Biochemist: The target is arginine--tRNA ligase from an Anaerolineales bacterium: MQYGHARIASIFRKAQEEGAALEGGDVSLLTHPSEITLVREMLRLREIVAHAAENLAPHYLTYYAQDLATAFHAFYRDCRVVSEDAALTAARLKLVKAAQITLANTLRLMGMSAPERM

The starting antibody Fv, numbered sequentially along each chain, is: VH: QVQLPESGPRLVKPSETLSLTCSVSGESISNSDYIWTWIRQHPGKGLEWIGNIYYNGITSYSPSLKTRLTISIDTSKNQFYLRLNSATAADTAVYYCARDMGFWSGLLPFGTEIDVWGQGTTVTVSS VL: DIVMTQSPLSLPVTPGEPASISCRSSQSLLGLDGDSELDWYLQKPGQSPQLLIYLASNRFSGVPDRFSGSGSGTYFTLKISRVEAEDVGVYYCMQSRFSPDTFGQGTKVEIK

Predicted structure:
Amino acid sequence: MQYGHARIASIFRKAQEEGAALEGGDVSLLTHPSEITLVREMLRLREIVAHAAENLAPHYLTYYAQDLATAFHAFYRDCRVVSEDAALTAARLKLVKAAQITLANTLRLMGMSAPERM
Amino acid sequence: QVQLPESGPRLVKPSETLSLTCSVSGESISNSDYIWTWIRQHPGKGLEWIGNIYYNGITSYSPSLKTRLTISIDTSKNQFYLRLNSATAADTAVYYCARDMGFWSGLLPFGTEIDVWGQGTTVTVSS
Amino acid sequence: DIVMTQSPLSLPVTPGEPASISCRSSQSLLGLDGDSELDWYLQKPGQSPQLLIYLASNRFSGVPDRFSGSGSGTYFTLKISRVEAEDVGVYYCMQSRFSPDTFGQGTKVEIK
């Protein structure tokens, strides 16, 4: 798995340059199947952490990170994050930020419980 | 050496289901770095992307085909499949299975490239 | 769907001379990080396609350095600095920025 926050930061920077509102996102606008799948994956983090701890099985976090990245990739290809629809743009940028945070948290937990190389 | 042989009937009657199997050898279909893809090439024409499936079953389908199309994966057999219902003569083509390799920028995969292609199998839809 | 338009569609060449193929997309392929998700494939006679160039300008492993790609956004070029006999076939550009992935019509390169 390769690592780097630069692309997500570029997405937010592009949105700021175009005047999009990051904090005004209405997540009820996220109705595309790939958006829903990504949200569902993010909501699994707490459960995955609990299972990894109960079973002393840190590679559950590795598998989760792969599933989350896959769901994001499908969303990114299927949906235009920044567009002329300002309300949808704000909602999609909120989703991208949430995915970034969730994956960063997952990787931090992997560093606490598994070799850094994963 | 990764190989992606396609198999299935070469002749399909109109209105029947076109079904193909891609058998992945030389690596695991469960590798999360890859996306498994179907592409076809019509007689004397160019290439058309059909759809893809990820290791975990997430699919993406060409809008023109999606109402008739199912792509599925069986990790225990190291295979993925194409089903195209209600075949017509327009579905006559060489069908390729292919492997997409993700390109990562930061924490997330943003691009894909088709780095391995199957040899192709010709399917003719004719009465 | 993003339409990919190649020019020329037929390109007779003399060995040793340069060749150039253009590809234009109906929408920008530029990602927010500055990458354009445009690939070039070669289908030699009787063979499956093979990857030559990815992300507009990167040569795939094992591809000779006489092949180069350039361009960004909506206009892309594949160049062969000195055409060899084994370079004959049909060249395709493909975009993968937005689903569905779409290909150009193909450019048939053949020895004159």
């Amino acid at each position: 798995m390769q690592y780097g926050h630069a692309r997500i930061a570029s997405i937010f920077r592009k949105a700021q340059e175009e005047g999009a509102a990051l904090e005004g996102g209405d997540v009820s606008l996220l109705t595309h199947p790939s958006e829903i799948t990504l949200v569902r994956e993010m909501l699994r983090l707490r459960e995955i952490v609990a299972h990894a701890a109960e079973n002393l099985a840190p590679h559950y976090l590795t598998y989760y990170a792969q599933d989350l990245a896959t769901a994001f990739h499908a969303f990114y290809r299927d949906c235009r994050v920044v567009s002329e629809d300002a309300a949808l743009t704000a909602a999609r940028l909120k989703l991208v930020k949430a995915a970034q945070i969730t994956l960063a948290n997952t990787l931090r937990l992997m560093g606490m419980s598994a070799p850094e190389r994963m | 050496q990764v190989q992606l042989p396609e198999s299935g009937p070469r002749l399909v009657k109109p209105s029947e289901t076109l079904s193909l199997t891609c058998s992945v050898s030389g690596e695991s279909i469960s590798n999360s770095d890859y996306i498994w893809t179907w592409i076809r090439q019509h007689p004397g024409k160019g290439l058309e992307w059909i759809g893809n499936i990820y290791y975990n079953g997430i699919t993406s389908y060409s809008p023109s085909l999606k109402t008739r199309l199912t792509i599925s994966i069986d990790t225990s057999k190291n295979q993925f499949y194409l089903r195209l219902n209600s075949a017509t003569a327009a579905d006559t083509a060489v069908y390729y299975c292919a492997r997409d390799m993700g390109f990562w920028s930061g924490l997330l995969p943003f691009g894909t490239e088709i780095d391995v292609w199957g040899q192709g199998t010709t399917v003719t839809v004719s009465s | 769907d993003i339409v990919m338009t190649q020019s020329p569609l037929s390109l007779p060449v003399t060995p040793g001379e340069p060749a150039s193929i253009s590809c234009r997309s109906s929408q920008s392929l530029l990602g927010l990080d500055g990458d354009s998700e445009l690939d070039w494939y070669l289908q030699k006679p009787g063979q499956s396609p093979q990857l030559l160039i990815y992300l507009a300008s990167n040569r795939f492993s094992g591809v000779p350095d006489r092949f180069s790609g350039s361009g960004s956004g909506t206009y892309f070029t594949l160049k062969i600095s000195r055409v060899e006999a084994e370079d004959v076939g049909v060249y395709y550009c493909m975009q993968s920025r937005f689903s569905p992935d779409t290909f150009g019509q193909g450019t048939k390169v053949e020895i004159k």

Structural biologist: All structures and changes in binding here come from computation, not experiment.

Biochemist: What does heavy-chain L107P/light-chain S99T do?

Structural biologist: This mutant is predicted to bind better and becomes the working design. The proline rests against target L103, where leucine had no stable contact. The threonine keeps serine's backbone hydrogen bond to target R77 and adds bonds to R77 and D78. Either mutation could be responsible.

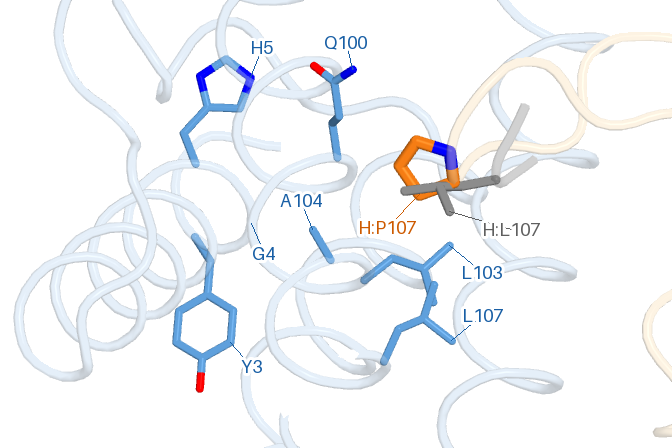
Heavy-chain L107P, old side chain gray and new orange, with target residues including G4, Q100 and L103 in blue. Throughout, dashed lines are the polar contacts of just the one model drawn; the text counts only contacts that most of the models share.

Biochemist: And heavy-chain W104F?

Structural biologist: Predicted binding is essentially unchanged, so tryptophan stays. The smaller ring loses contact with target A69, suggesting that this contact contributes little.

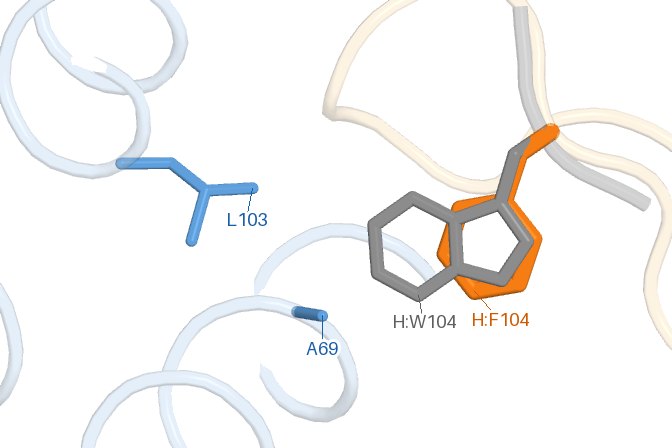
Heavy-chain W104F with target A69 and L103.

Biochemist: What about light-chain D33N?

Structural biologist: It comes out about level in the prediction and is not kept. The aspartate only grazes target Y76 in the working design, and asparagine finds no lasting partner, so removing the charge seems to cost little.

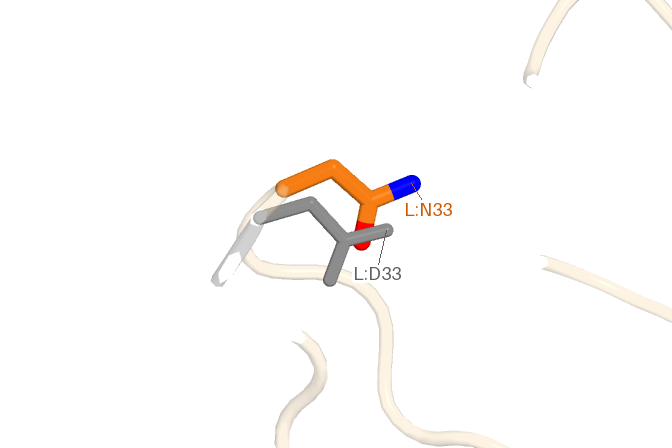
Light-chain D33N, with no target residue near enough to draw.

Biochemist: How does light-chain D101S fare?

Structural biologist: Predicted affinity hardly moves, and aspartate stays. Its salt bridge to target R77 becomes a hydrogen bond from serine, so a neutral polar partner may suffice.

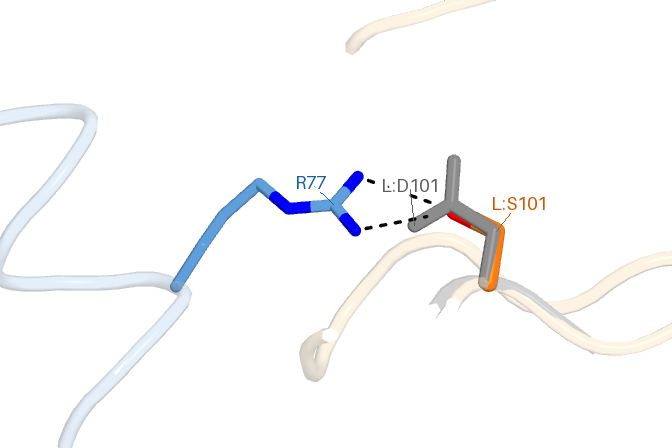
Light-chain D101S with target R77.

Biochemist: What happens with heavy-chain Y54R/light-chain T99V?

Structural biologist: The pair is predicted to bind worse and is dropped. Like tyrosine, arginine lies against target T70, H73 and A74 and hydrogen-bonds to H73. Valine, lacking threonine's hydroxyl, touches target R77 but loses the hydrogen bonds to R77 and D78. That is a plausible cost, though neither mutation is isolated.

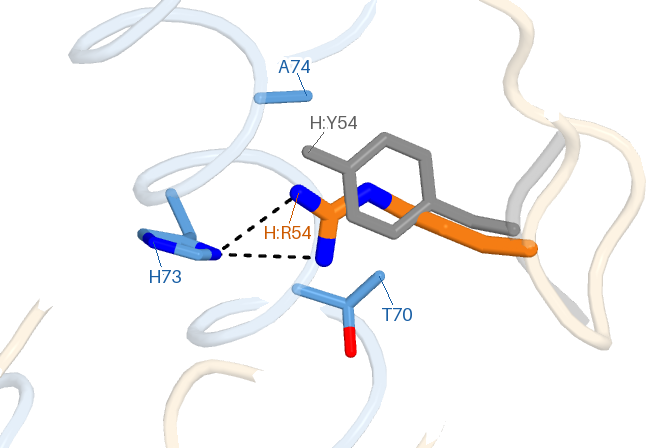
Heavy-chain Y54R with target T70, H73 and A74.

Biochemist: And heavy-chain P109K?

Structural biologist: It is computed to be roughly neutral, so proline remains. Packing against target A69 and H73 gives way to a backbone hydrogen bond with target R7. Heavy-chain F103 takes over both lost contacts, which may compensate.

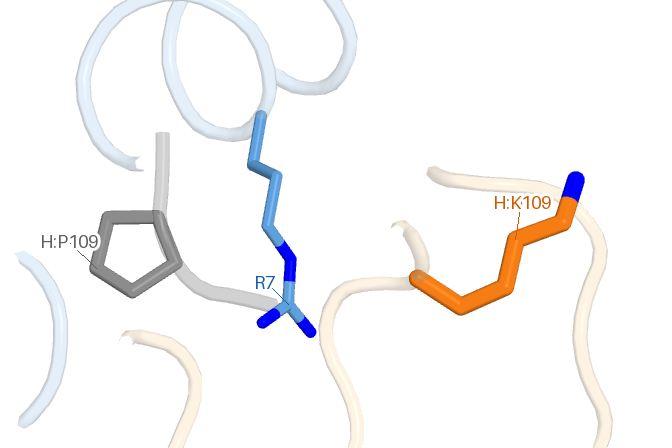
Heavy-chain P109K with target R7.

Biochemist: What comes of heavy-chain S60E/light-chain G31L?

Structural biologist: Predicted affinity decreases, and neither is kept. Serine only brushed target D78; glutamate forms a salt bridge with target R77 but brings its negative charge close to D78. Leucine packs against target Y76, which glycine scarcely reached. Charge repulsion, or the lost hydrogen bond between heavy-chain Y54 and target H73, may outweigh these gains.

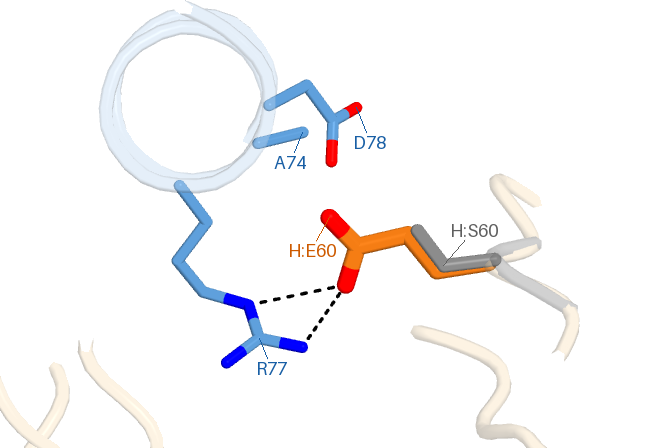
Heavy-chain S60E with target A74, R77 and D78.

Biochemist: How about light-chain L32V/T99S?

Structural biologist: Predicted binding is about the same, so the working design stands. Valine trades leucine's contacts with target Y76 and V81 for K14, while serine gives up the hydrogen bonds to target R77 and D78. The antibody shifts, and a new salt bridge from heavy-chain D100 to target R77 may offset the losses.

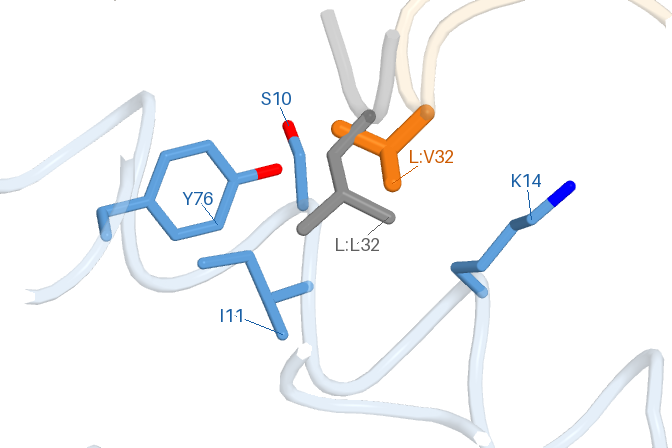
Light-chain L32V with target I11, K14 and Y76.

Biochemist: What does light-chain R97I do?

Structural biologist: It comes out ahead in the prediction and joins the working design. Arginine lay against target Y76 and hydrogen-bonded to its backbone, whereas isoleucine merely skims target R77, so its own contacts don't explain the gain. The benefit may be indirect: heavy-chain T112 and light-chain T99 now pack against that target arginine.

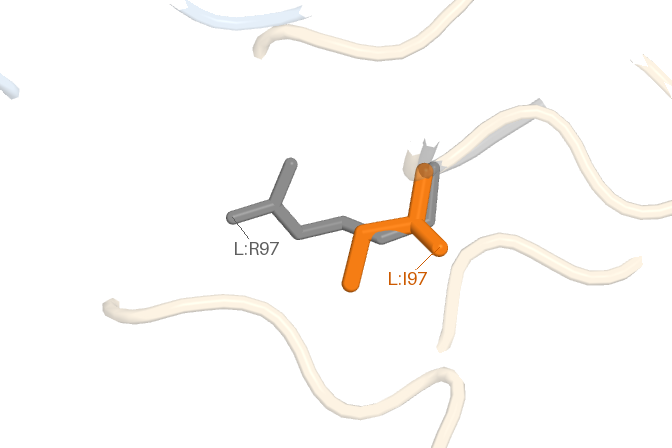
Light-chain R97I, with no target residue within drawing range.

Biochemist: And heavy-chain I35F/light-chain F98S?

Structural biologist: This mutant is predicted to bind far worse and is discarded. Beforehand, the isoleucine lightly touched target H73 and the light-chain phenylalanine rested on target R80. The mutant cannot be placed reliably on the target, so crowding by the new ring and lost packing on R80 are only guesses.

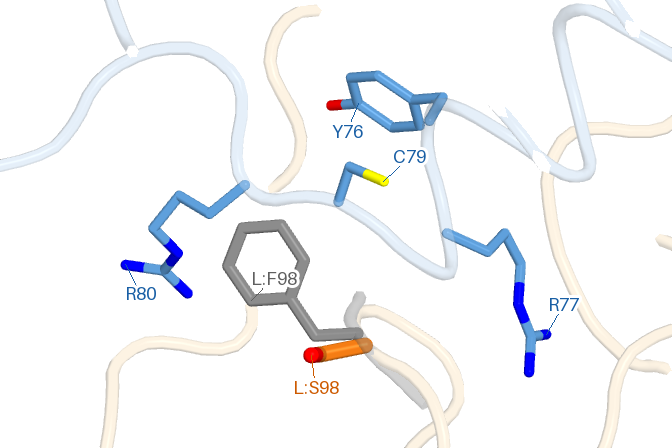
Light-chain F98S with target Y76, R77 and R80.

Biochemist: What about heavy-chain Y54F/light-chain L32T?

Structural biologist: Predicted binding is greatly reduced, and both are rejected. Phenylalanine preserves tyrosine's packing but has no hydroxyl to bond with target H73. Threonine replaces leucine's packing against target I11, K14 and Y76 with a hydrogen bond to Y76. Either loss could matter.

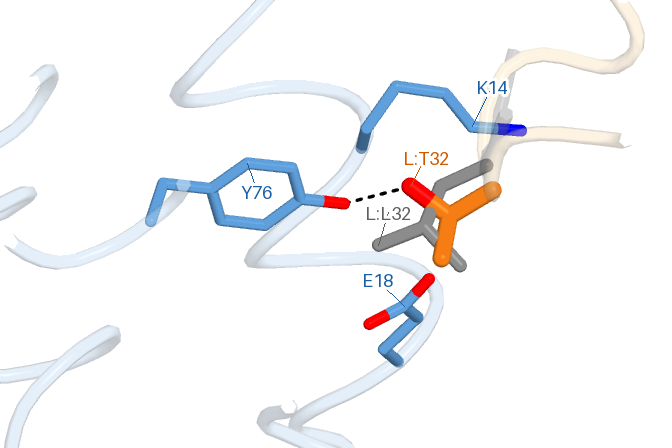
Light-chain L32T with target K14, E18 and Y76.

Biochemist: How does light-chain S96A/D101N compare?

Structural biologist: There is little change in predicted affinity, and it is not adopted. Serine's backbone hydrogen bond and aspartate's salt bridge to target R77 both disappear. Heavy-chain D100 and T112 supply a new salt bridge and hydrogen bond, suggesting that this arginine can swap partners.

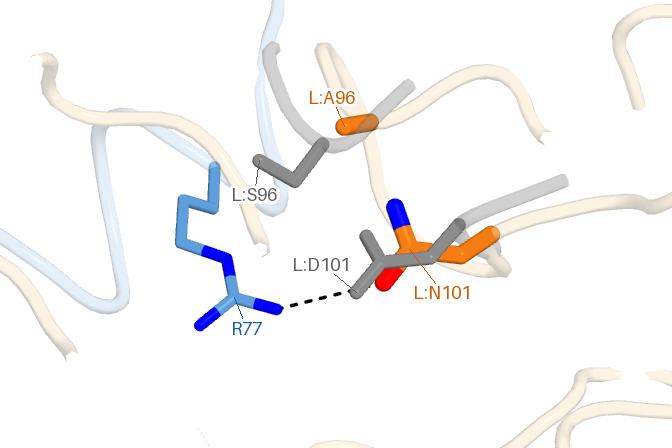
Light-chain S96A/D101N with target R77.

Biochemist: What happens with heavy-chain P107L/light-chain F98Q?

Structural biologist: The pair is computed to be favorable and becomes the working design. The restored leucine loses proline's backbone hydrogen bond to target R7 and just grazes G4, while glutamine lies against target R80 as phenylalanine did. The antibody repositions, bringing heavy-chain L108 onto target I8 and F72, and heavy-chain I35 onto target H73. This packing may explain the gain, which cannot be assigned to either mutation.

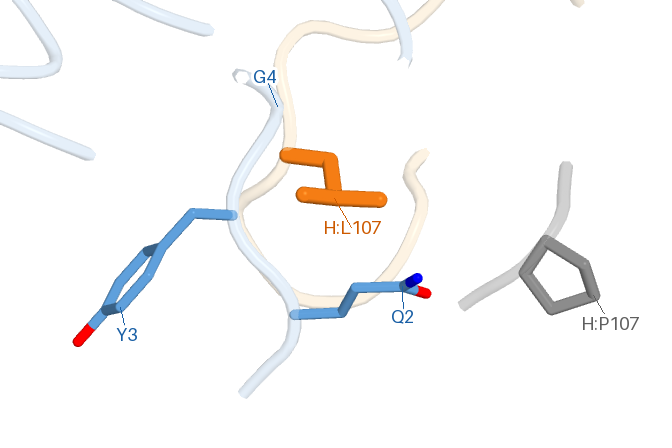
Heavy-chain P107L with target Q2, Y3 and G4.

Biochemist: And heavy-chain Y54F/L108S?

Structural biologist: It comes out far behind in the prediction and is set aside. Phenylalanine again loses the hydrogen bond to target H73. Small, polar serine gives up leucine's packing against target I8, F72 and Q100, and the binding position shifts. Both mutations may contribute.

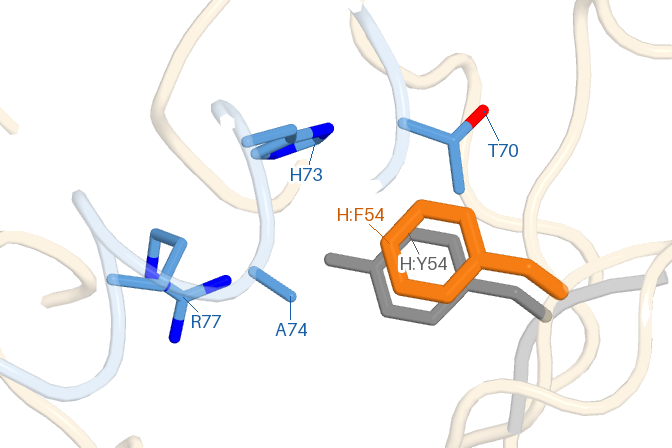
Heavy-chain Y54F with target T70, H73, A74 and R77.

Biochemist: Which design is best overall?

Structural biologist: The one with light-chain R97I/F98Q/S99T and the original heavy chain, predicted to bind far better than the start: VH: QVQLPESGPRLVKPSETLSLTCSVSGESISNSDYIWTWIRQHPGKGLEWIGNIYYNGITSYSPSLKTRLTISIDTSKNQFYLRLNSATAADTAVYYCARDMGFWSGLLPFGTEIDVWGQGTTVTVSS VL: DIVMTQSPLSLPVTPGEPASISCRSSQSLLGLDGDSELDWYLQKPGQSPQLLIYLASNRFSGVPDRFSGSGSGTYFTLKISRVEAEDVGVYYCMQSIQTPDTFGQGTKVEIK

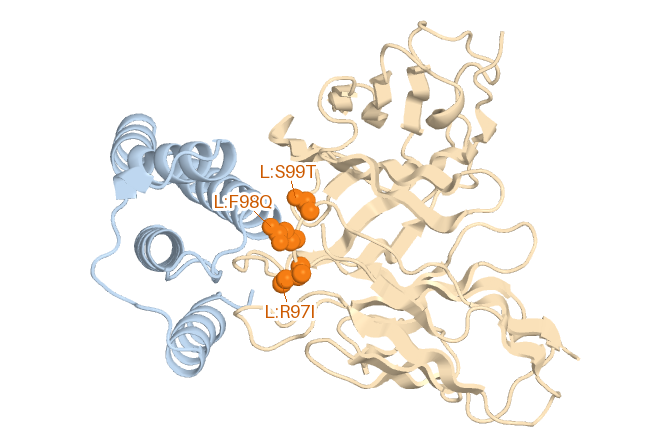
The final complex, target pale blue and antibody pale orange, with side chains that differ from the start as orange spheres.

Biochemist: What does this target want from a binder?

Structural biologist: The predictions favor nonpolar side chains over target I8, I11, F72 and Y76, supplied by heavy-chain L108, P109 and F110 and light-chain L32. Heavy-chain Y54 and Y55 combine ring packing with hydrogen bonds to target H73 and D67, respectively.

Polar partners suit target R77 and D78, including light-chain T99 and D101, though individual bonds there appear replaceable. Light-chain D33 and D35 offer negative charge to target R7, and light-chain Q98 covers target R80 without needing a ring.

The predictions argue against replacing heavy-chain Y54, placing an acid beside target D78, enlarging heavy-chain I35, or putting small polar residues at heavy-chain 108 or light-chain 32 and 98. Each warning comes from paired mutations, so the individual costs remain uncertain.